A largely nonpolar patch with exposed backbone groups and charged edges asks a binder to do two things at once: bury hydrophobic surface and provide partners for the polar atoms it covers. That was the problem posed by this site on GDP-mannose pyrophosphatase from Chromobacterium.

Target sequence: MANAAWEVLDVSVEHANPWFQVWRRQVRLPDGSLIRYFSAQYDRSAVGVLALNAGKVLLVRQYRVLIDREVWAIPAGGVDAGEASLAAAGRELLEETGHAALVLQPLIAFYPTYGSSNQLFEIFLAEQTERRCEQIDGNEVLETGWFDGNEVMEMIARHEIPDSLSLVPLLLAMRQGLFG

Starting 64-residue minibinder: MMTKEERREVLEEMLEGLEEMKFEAIDIHLDMLAKGEPYEDVMRQGNLAITLRDMIEEVERMLQ

Backbone model:
């Protein structure tokens, strides 16, 4: 029966830092053979907010050090310890854009690279927003803007929105007619 | 009878009051969200802010 499914026989932590761990699993495959399987392990998910107003989406421009580029993306961030992902979504939207999400609901959740990590992205839809204050996070956010569906498609075509956390909900919203 | 200018003054006072109520409702909503209050209660508070915004828009239309 063990040969009919993958069995995790042992788990060790090969590296740890404040943001993630690297795990090694000893795994028995269905044919009985053994492999070592390495992954980046996260304790908490990341959230993103698809904020829509009058057929336009709110995007942030930011510098991404790991790819040495400025990009456009939906407002996003990690869930803090003890924080519900819904609360994290509202918090990240407010911090990065100064907008309050008056209504929030789950939209889609996915694993961006489940072959090597357990990282989970949870995307929330905010169809009713109100500007409440100036942008709070000036270190991560260089600029904000509202874009209609045609502008978003052109930005995607030019590779200005190169991340799955943004692409998945943006393309889903276009398929569902949320840009109007 | 109320003059055009007196009517405008009343509407502008109503608008100011509604704006204050809207921002208070938003602040309460944000606090409830951050504290992890039940989803239905958080959304009810957010919908109150939306209702107040709708009322503001109606008064603004009357001022035109």
């Amino acid at each position: 029966m063990a040969n009919a499914a993958w069995e995790v026989l042992d788990v060790s932590v090969e590296h740890a830092n404040p943001w993630f761990q690297v795990w090694r699993r000893q795994v028995r495959l269905p044919d009985g053979s053994l492999i070592r399987y390495f992954s980046a392990q996260y304790d908490r998910s990341a959230v993103g907010v698809l904020a829509l107003n009058a057929g336009k989406v709110l995007l942030v421009r930011q510098y991404r050090v790991l790819i040495d580029r400025e990009v456009w993306a939906i407002p996003a961030g990690g869930v803090d310890a003890g924080e519900a992902s819904l609360a994290a979504a509202g918090r990240e939207l407010l911090e990065e854009t100064g907008h309050a999400a008056l209504v929030l609901q789950p939209l889609i959740a996915f694993y961006p690279t489940y072959g090597s990590s357990n990282q989970l992205f949870e995307i929330f839809l905010a169809e009713q927003t109100e500007r409440r204050c100036e942008q709070i996070d000036g270190n991560e956010v260089l600029e904000t803007g509202w874009f209609d569906g045609n502008e978003v498609m052109e930005m995607i075509a030019r590779h200005e929105i190169p991340d799955s956390l943004s692409l998945v909900p943006l393309l889903l919203a276009m398929r569902q007619g949320l840009f109007g | 009878m109320m003059t055009k200018e007196e009517r405008r003054e009343v509407l502008e006072e109503m608008l100011e009051g509604l704006e204050e109520m809207k921002f208070e409702a938003i602040d309460i909503h944000l606090d409830m969200l951050a504290k992890g209050e039940p989803y239905e209660d958080v959304m009810r508070q957010g919908n109150l802010a939306i209702t107040l915004r709708d009322m503001i828009e109606e008064v603004e239309r009357m001022l035109q």

Nothing here was measured: the structures were computed, and each effect on binding reflects a prediction model's assessment of the interface.

Initially, the binder's first helix laid Ile26, His29, Leu30 and Leu33 against the site, while its Lys22 and Asp27 formed salt bridges with target Glu130 and Arg132, respectively. Its second helix contributed Tyr39, Met43, Ala49, Ile50 and Arg53. All swaps below were in the binder, and each step was built on and compared with the reference, meaning the best design up to then.

## Step 1: Positions 30 and 53

Swapping Leu30 to Asp and Arg53 to Lys was expected to reduce affinity sharply. Leu30 had packed against target Leu94 and Ala100. Arg53 had hydrogen-bonded to target Gln128 and the Thr129 backbone and formed a salt bridge with target Glu130. The variant had no reliable placement, but aspartate probably suited the nonpolar contact poorly, and lysine kept the charge without arginine's spread of donors. The starting design remained the reference.

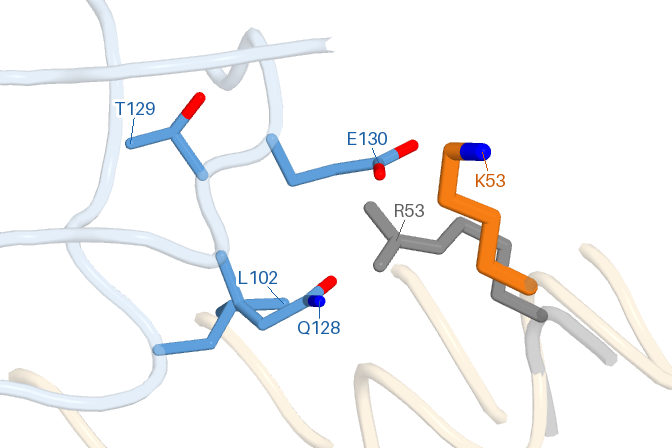
Arg53 to Lys overlaid on the reference pose, with the old side chain gray, the new one orange, and target Leu102, Gln128, Thr129 and Glu130 blue. In every panel, a dashed line is a polar contact in that particular model; the text follows the consensus of the predictions, so the two can differ.

## Step 2: Positions 33 and 34

Leu33 to Ala with Ala34 to His was also predicted to reduce affinity greatly, and was dropped. Leu33 had covered target Leu86 and Ala87, while Ala34 only grazed the latter. No dependable complex emerged. Alanine may have left a gap, or histidine may have crowded the target helix.

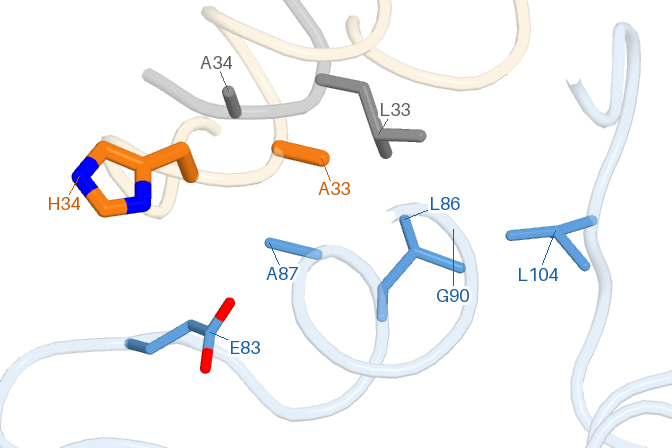
Leu33 to Ala and Ala34 to His beside target Leu86, Ala87 and Gly90.

## Step 3: Positions 27 and 33

A large reduction in affinity was expected from Asp27 to Gly and Leu33 to Ile, so neither was kept. The binding mode became uncertain. Glycine removed the charge that had paired with target Arg132, and it tends to destabilize helices. Isoleucine branches closer to the backbone than leucine and perhaps fitted target Leu86 and Ala87 less well.

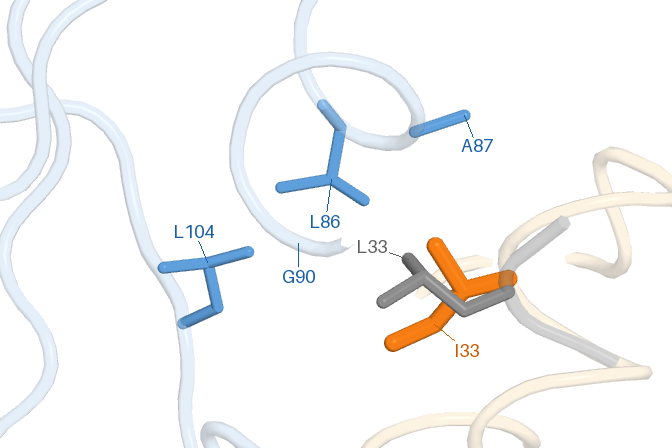
Leu33 to Ile near target Leu86, Ala87 and Leu104.

## Step 4: Positions 27 and 50

Asp27 to Leu and Ile50 to Arg together reduced predicted affinity severely, leaving the reference in place. Leucine could not replace the salt bridge to target Arg132, and arginine brought a charge where Ile50 had rested on target Leu102 and Gln128. Either could explain why the binder lacked a credible pose.

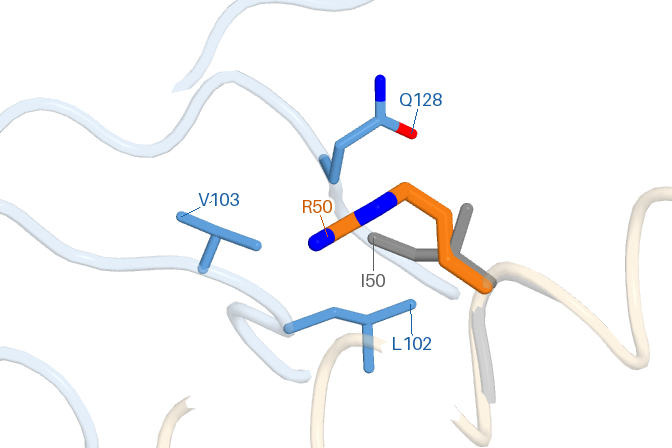
Ile50 to Arg superimposed on the reference pose, with target Leu102, Val103 and Gln128.

## Step 5: Positions 33 and 46

Changing Leu33 to Gln and Gly46 to Ala was expected to reduce affinity substantially, and the pair was discarded. Glutamine put a polar amide at the position facing target Leu86 and Ala87. Gly46 had just brushed target Leu102, so an added methyl might have crowded it, though the modelled complex was too uncertain to tell.

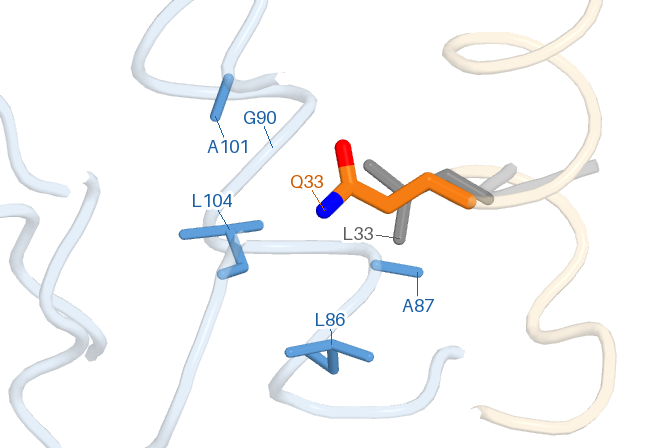
Leu33 to Gln laid onto the reference pose near target Leu86, Ala87 and Leu104.

## Step 6: Positions 30, 33 and 34

Leu30 to Ser, Leu33 to Trp and Ala34 to Leu brought a steep reduction in expected affinity and were not retained. No clear docking arrangement resulted. Serine likely gave up the packing on target Leu94 and Ala100, while the two larger residues may have overfilled the space by target Leu86 and Ala87.

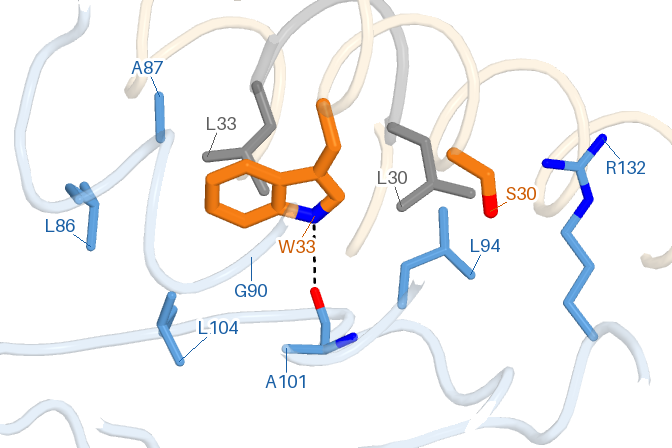
Leu33 to Trp and Leu30 to Ser among target Leu86, Ala87, Gly90 and Leu94.

## Step 7: Positions 30 and 52

Leu30 to Tyr with Leu52 to Tyr was expected to enhance affinity, and this design became the reference. Tyr30 kept leucine's contacts with target Leu94 and Ala100, added packing on target Gly90, and hydrogen-bonded to the target backbone at Gly90 and Ala101. Binder His29 also gained a hydrogen bond to the backbone of target Leu102.

Tyrosine seemed well matched here, with a ring to cover nonpolar surface and a hydroxyl to satisfy backbone groups. Position 52 made no consistent target contact before or after, so Tyr30 was the likelier contributor, although it was not tested alone.

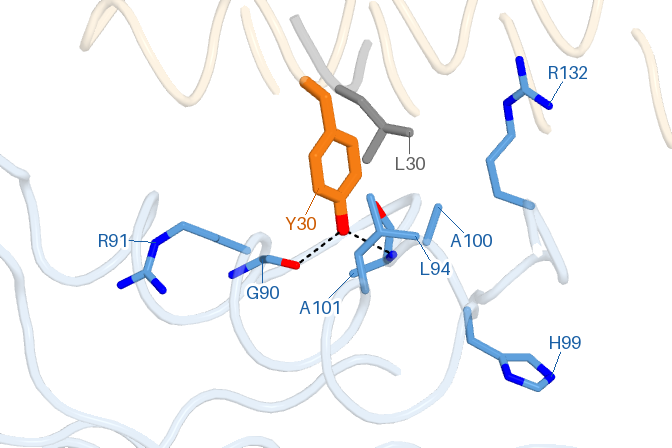
Leu30 to Tyr with target Gly90, Leu94, Ala100 and Ala101.

## Step 8: Positions 29 and 53

Against the new reference, His29 to Asn and Arg53 to Gln were predicted to reduce affinity markedly and were rejected. His29 had leaned on target Leu102 and bonded to the target backbone at Ala101 and Leu102. The variant could not be placed with confidence. Both amides can hydrogen-bond, but they may have lacked the reach, and glutamine had no charge to offer target Glu130.

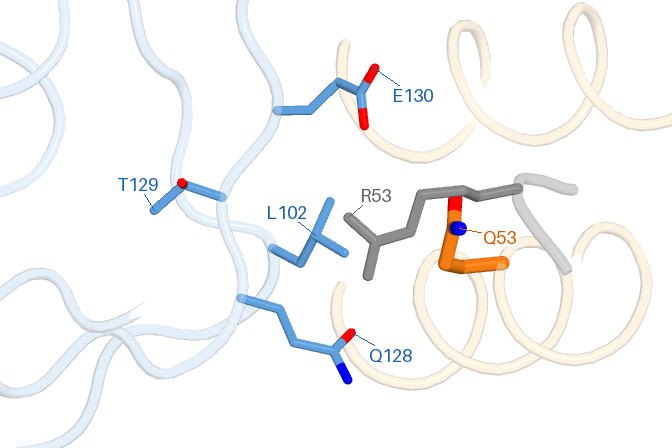
Arg53 to Gln beside target Gln128, Thr129 and Glu130.

## Step 9: Positions 30 and 47

With Tyr30 to Asp and Asn47 to Gln, expected affinity fell far below that of the reference, which stood. Asn47 had only skimmed target Leu102 and Val103. No trustworthy pose was available, but the stronger suspect was trading tyrosine's packing and backbone bonds for a short carboxylate that is costly to bury.

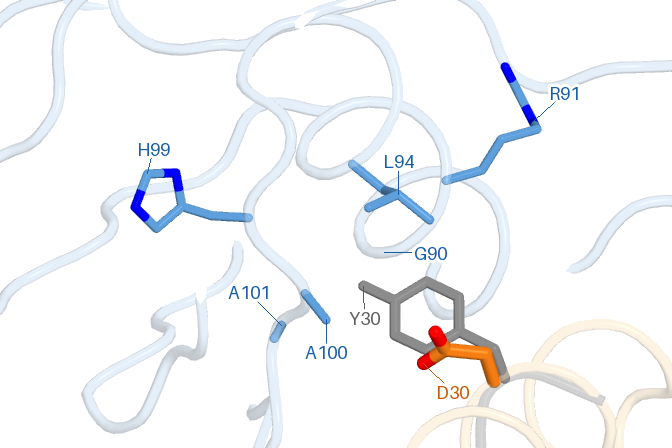
Tyr30 to Asp overlaid on the reference pose by target Gly90, Leu94, Ala100 and Ala101.

## Step 10: Positions 23, 39 and 49

Phe23 to Arg, Tyr39 to Arg and Ala49 to Gly were expected to reduce affinity heavily and were set aside. Phe23 had lain against target Arg132, Tyr39 had contacted target Leu86 and bonded to the target's Leu104 backbone, and Ala49 had lightly touched target Leu102. The new geometry was unresolved. Charge repulsion at 23, lost ring packing at 39 and a looser helix at 49 were all plausible causes.

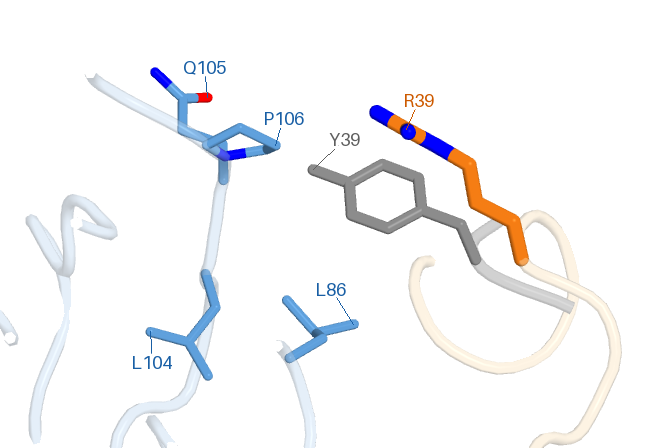
Tyr39 to Arg placed on the reference pose with target Leu86, Leu104, Gln105 and Pro106.

## Step 11: Positions 23, 30 and 53

Combining Phe23 to Gln, Tyr30 to Met and Arg53 to Tyr greatly reduced predicted affinity, so the reference held. The swaps removed the ring lying on target Arg132, the hydroxyl bonding to target Gly90 and Ala101, and a charge paired with target Glu130. Without a convincing complex, the loss could not be assigned to any one of them.

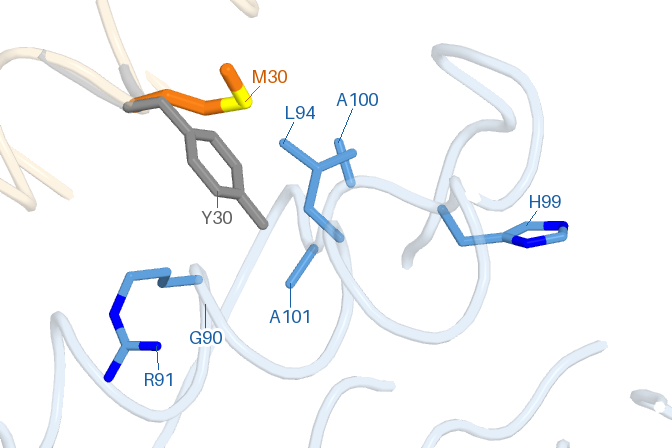
Tyr30 to Met superimposed on the reference pose near target Gly90, Leu94 and Ala101.

## Step 12: Positions 29 and 53

His29 to Leu plus Arg53 to Ile was expected to reduce affinity drastically and went no further. The binder's position was left in doubt. Neither hydrocarbon side chain could reproduce the old hydrogen bonds, and losing arginine's network with target Gln128, Thr129 and Glu130 was again a likely factor.

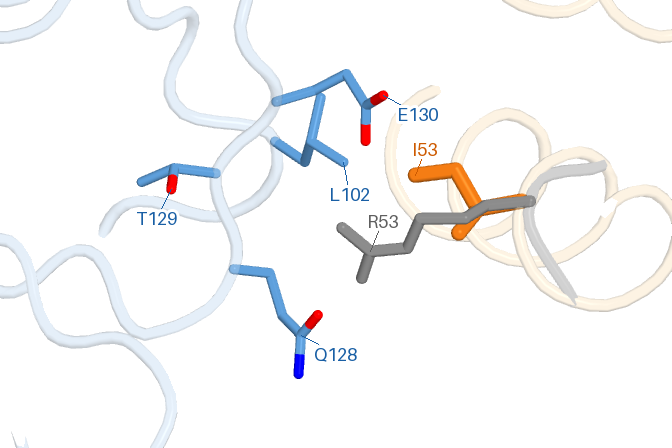
Arg53 to Ile laid onto the reference pose beside target Gln128, Thr129 and Glu130.

## Step 13: Positions 29 and 33

His29 to Ile plus Leu33 to Met was predicted to enhance affinity, and both swaps joined the reference. Ile29 kept the packing on target Leu102 but lost histidine's backbone hydrogen bonds. Met33 reached target Leu86 and Ala87, whereas Leu33 in the outgoing reference had packed only against the former.

Flexible, unbranched methionine may have followed the target helix more closely, though the two contributions were not separated. The His29 bonds were evidently dispensable here, which pointed toward Arg53 as the costlier loss in steps 8 and 12.

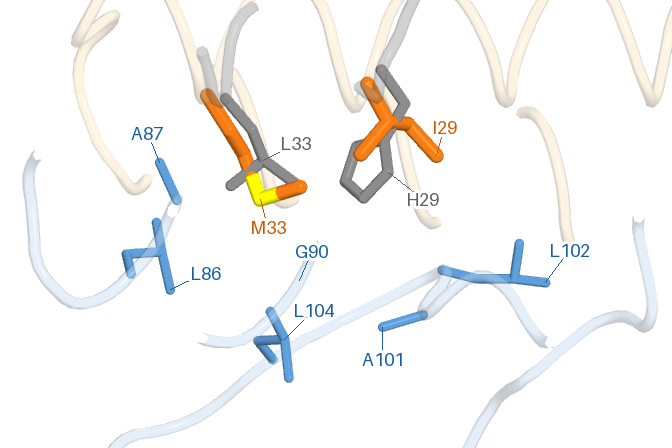
Leu33 to Met and His29 to Ile with target Leu86, Ala87, Ala101 and Leu102.

## Step 14: Positions 39 and 53

Tyr39 to Phe and Arg53 to Tyr were expected to reduce affinity by a wide margin and were not adopted. No well-defined binding mode remained. Phenylalanine lacked the hydroxyl for bonding to the backbone of target Leu104, but losing Arg53's salt bridge and hydrogen bonds might alone have explained the result.

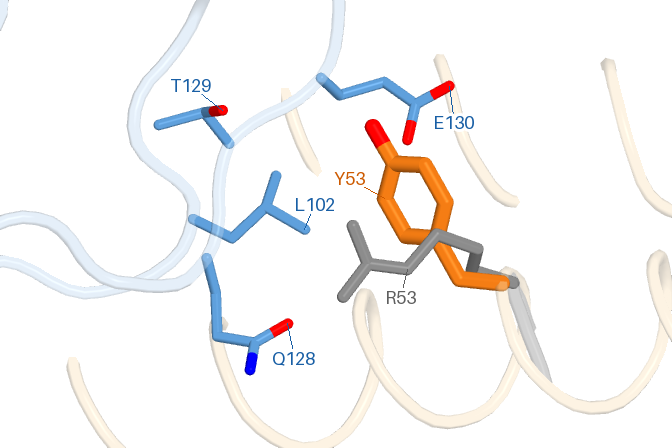
Arg53 to Tyr overlaid on the reference pose near target Gln128, Thr129 and Glu130.

## Step 15: Positions 22 and 33

For Lys22 to Arg with Met33 to Phe, the prediction was much reduced affinity, and the reference was unchanged. Lys22 had packed and paired with target Glu130, a role arginine could in principle fill. A rigid ring fitting poorly against target Leu86 and Ala87 seemed the likelier problem, with no secure pose to confirm it.

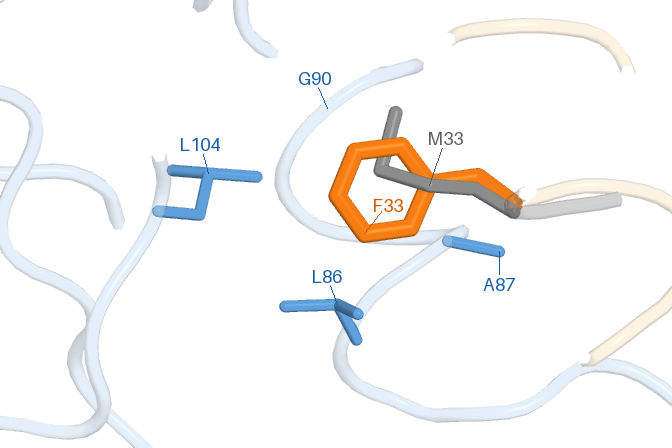
Met33 to Phe beside target Leu86, Ala87, Gly90 and Leu104.

## Step 16: Positions 23, 43 and 54

Phe23 to Asp, Met43 to Lys and Asp54 to Lys were expected to enhance affinity, and all three were carried forward. Phe23 had packed against target Arg132 and Met43 against target Val103, while their replacements made only glancing contact. Position 54 had no persistent target contact in either form. The contacts therefore did not explain the gain, although longer-range attraction between Asp23 and target Arg132 was one possibility.

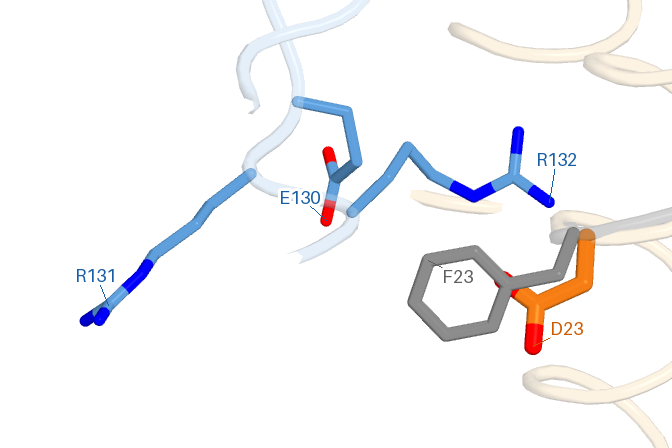
Phe23 to Asp near target Glu130, Arg131 and Arg132.

## What this target wants from a binder

The step 16 design was the best overall, with far higher predicted affinity than the start. It carried Phe23 to Asp, His29 to Ile, Leu30 to Tyr, Leu33 to Met, Met43 to Lys, Leu52 to Tyr and Asp54 to Lys, and its interface was modelled with confidence.

Final sequence: MMTKEERREVLEEMLEGLEEMKDEAIDIIYDMMAKGEPYEDVKRQGNLAITYRKMIEEVERMLQ

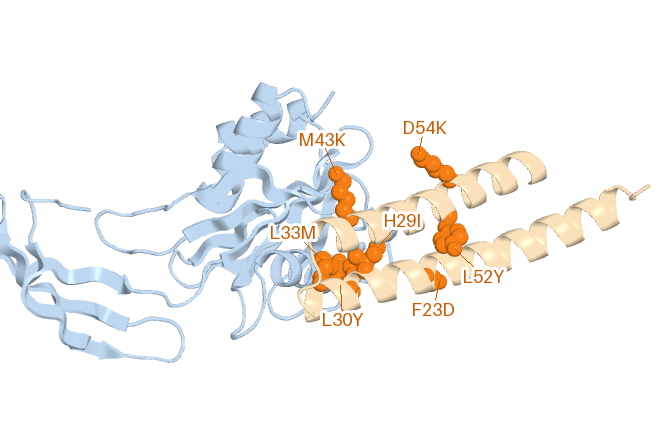
The whole final complex, with the target pale blue, the binder pale orange and side chains that differ from the start as orange spheres.

The predictions favored a closely fitted hydrophobic center on the binder: Ile26, Ile29, Ala49 and Ile50 around target Leu102, and a flexible Met33 on target Leu86 and Ala87. Where nonpolar surface adjoined exposed backbone, they favored tyrosine, with binder Tyr30 bonding to target Gly90 and Ala101, and binder Tyr39 to target Leu104. At the edge they favored complementary charges: binder Lys22 and Arg53 for target Glu130, and binder Asp27 for target Arg132.

Because swaps always came in groups, the cautions rest on recurring patterns. The predictions disfavored every design that replaced binder Arg53 or Asp27, put a small polar residue at position 30, or made position 33 tiny, polar, beta-branched or aromatic.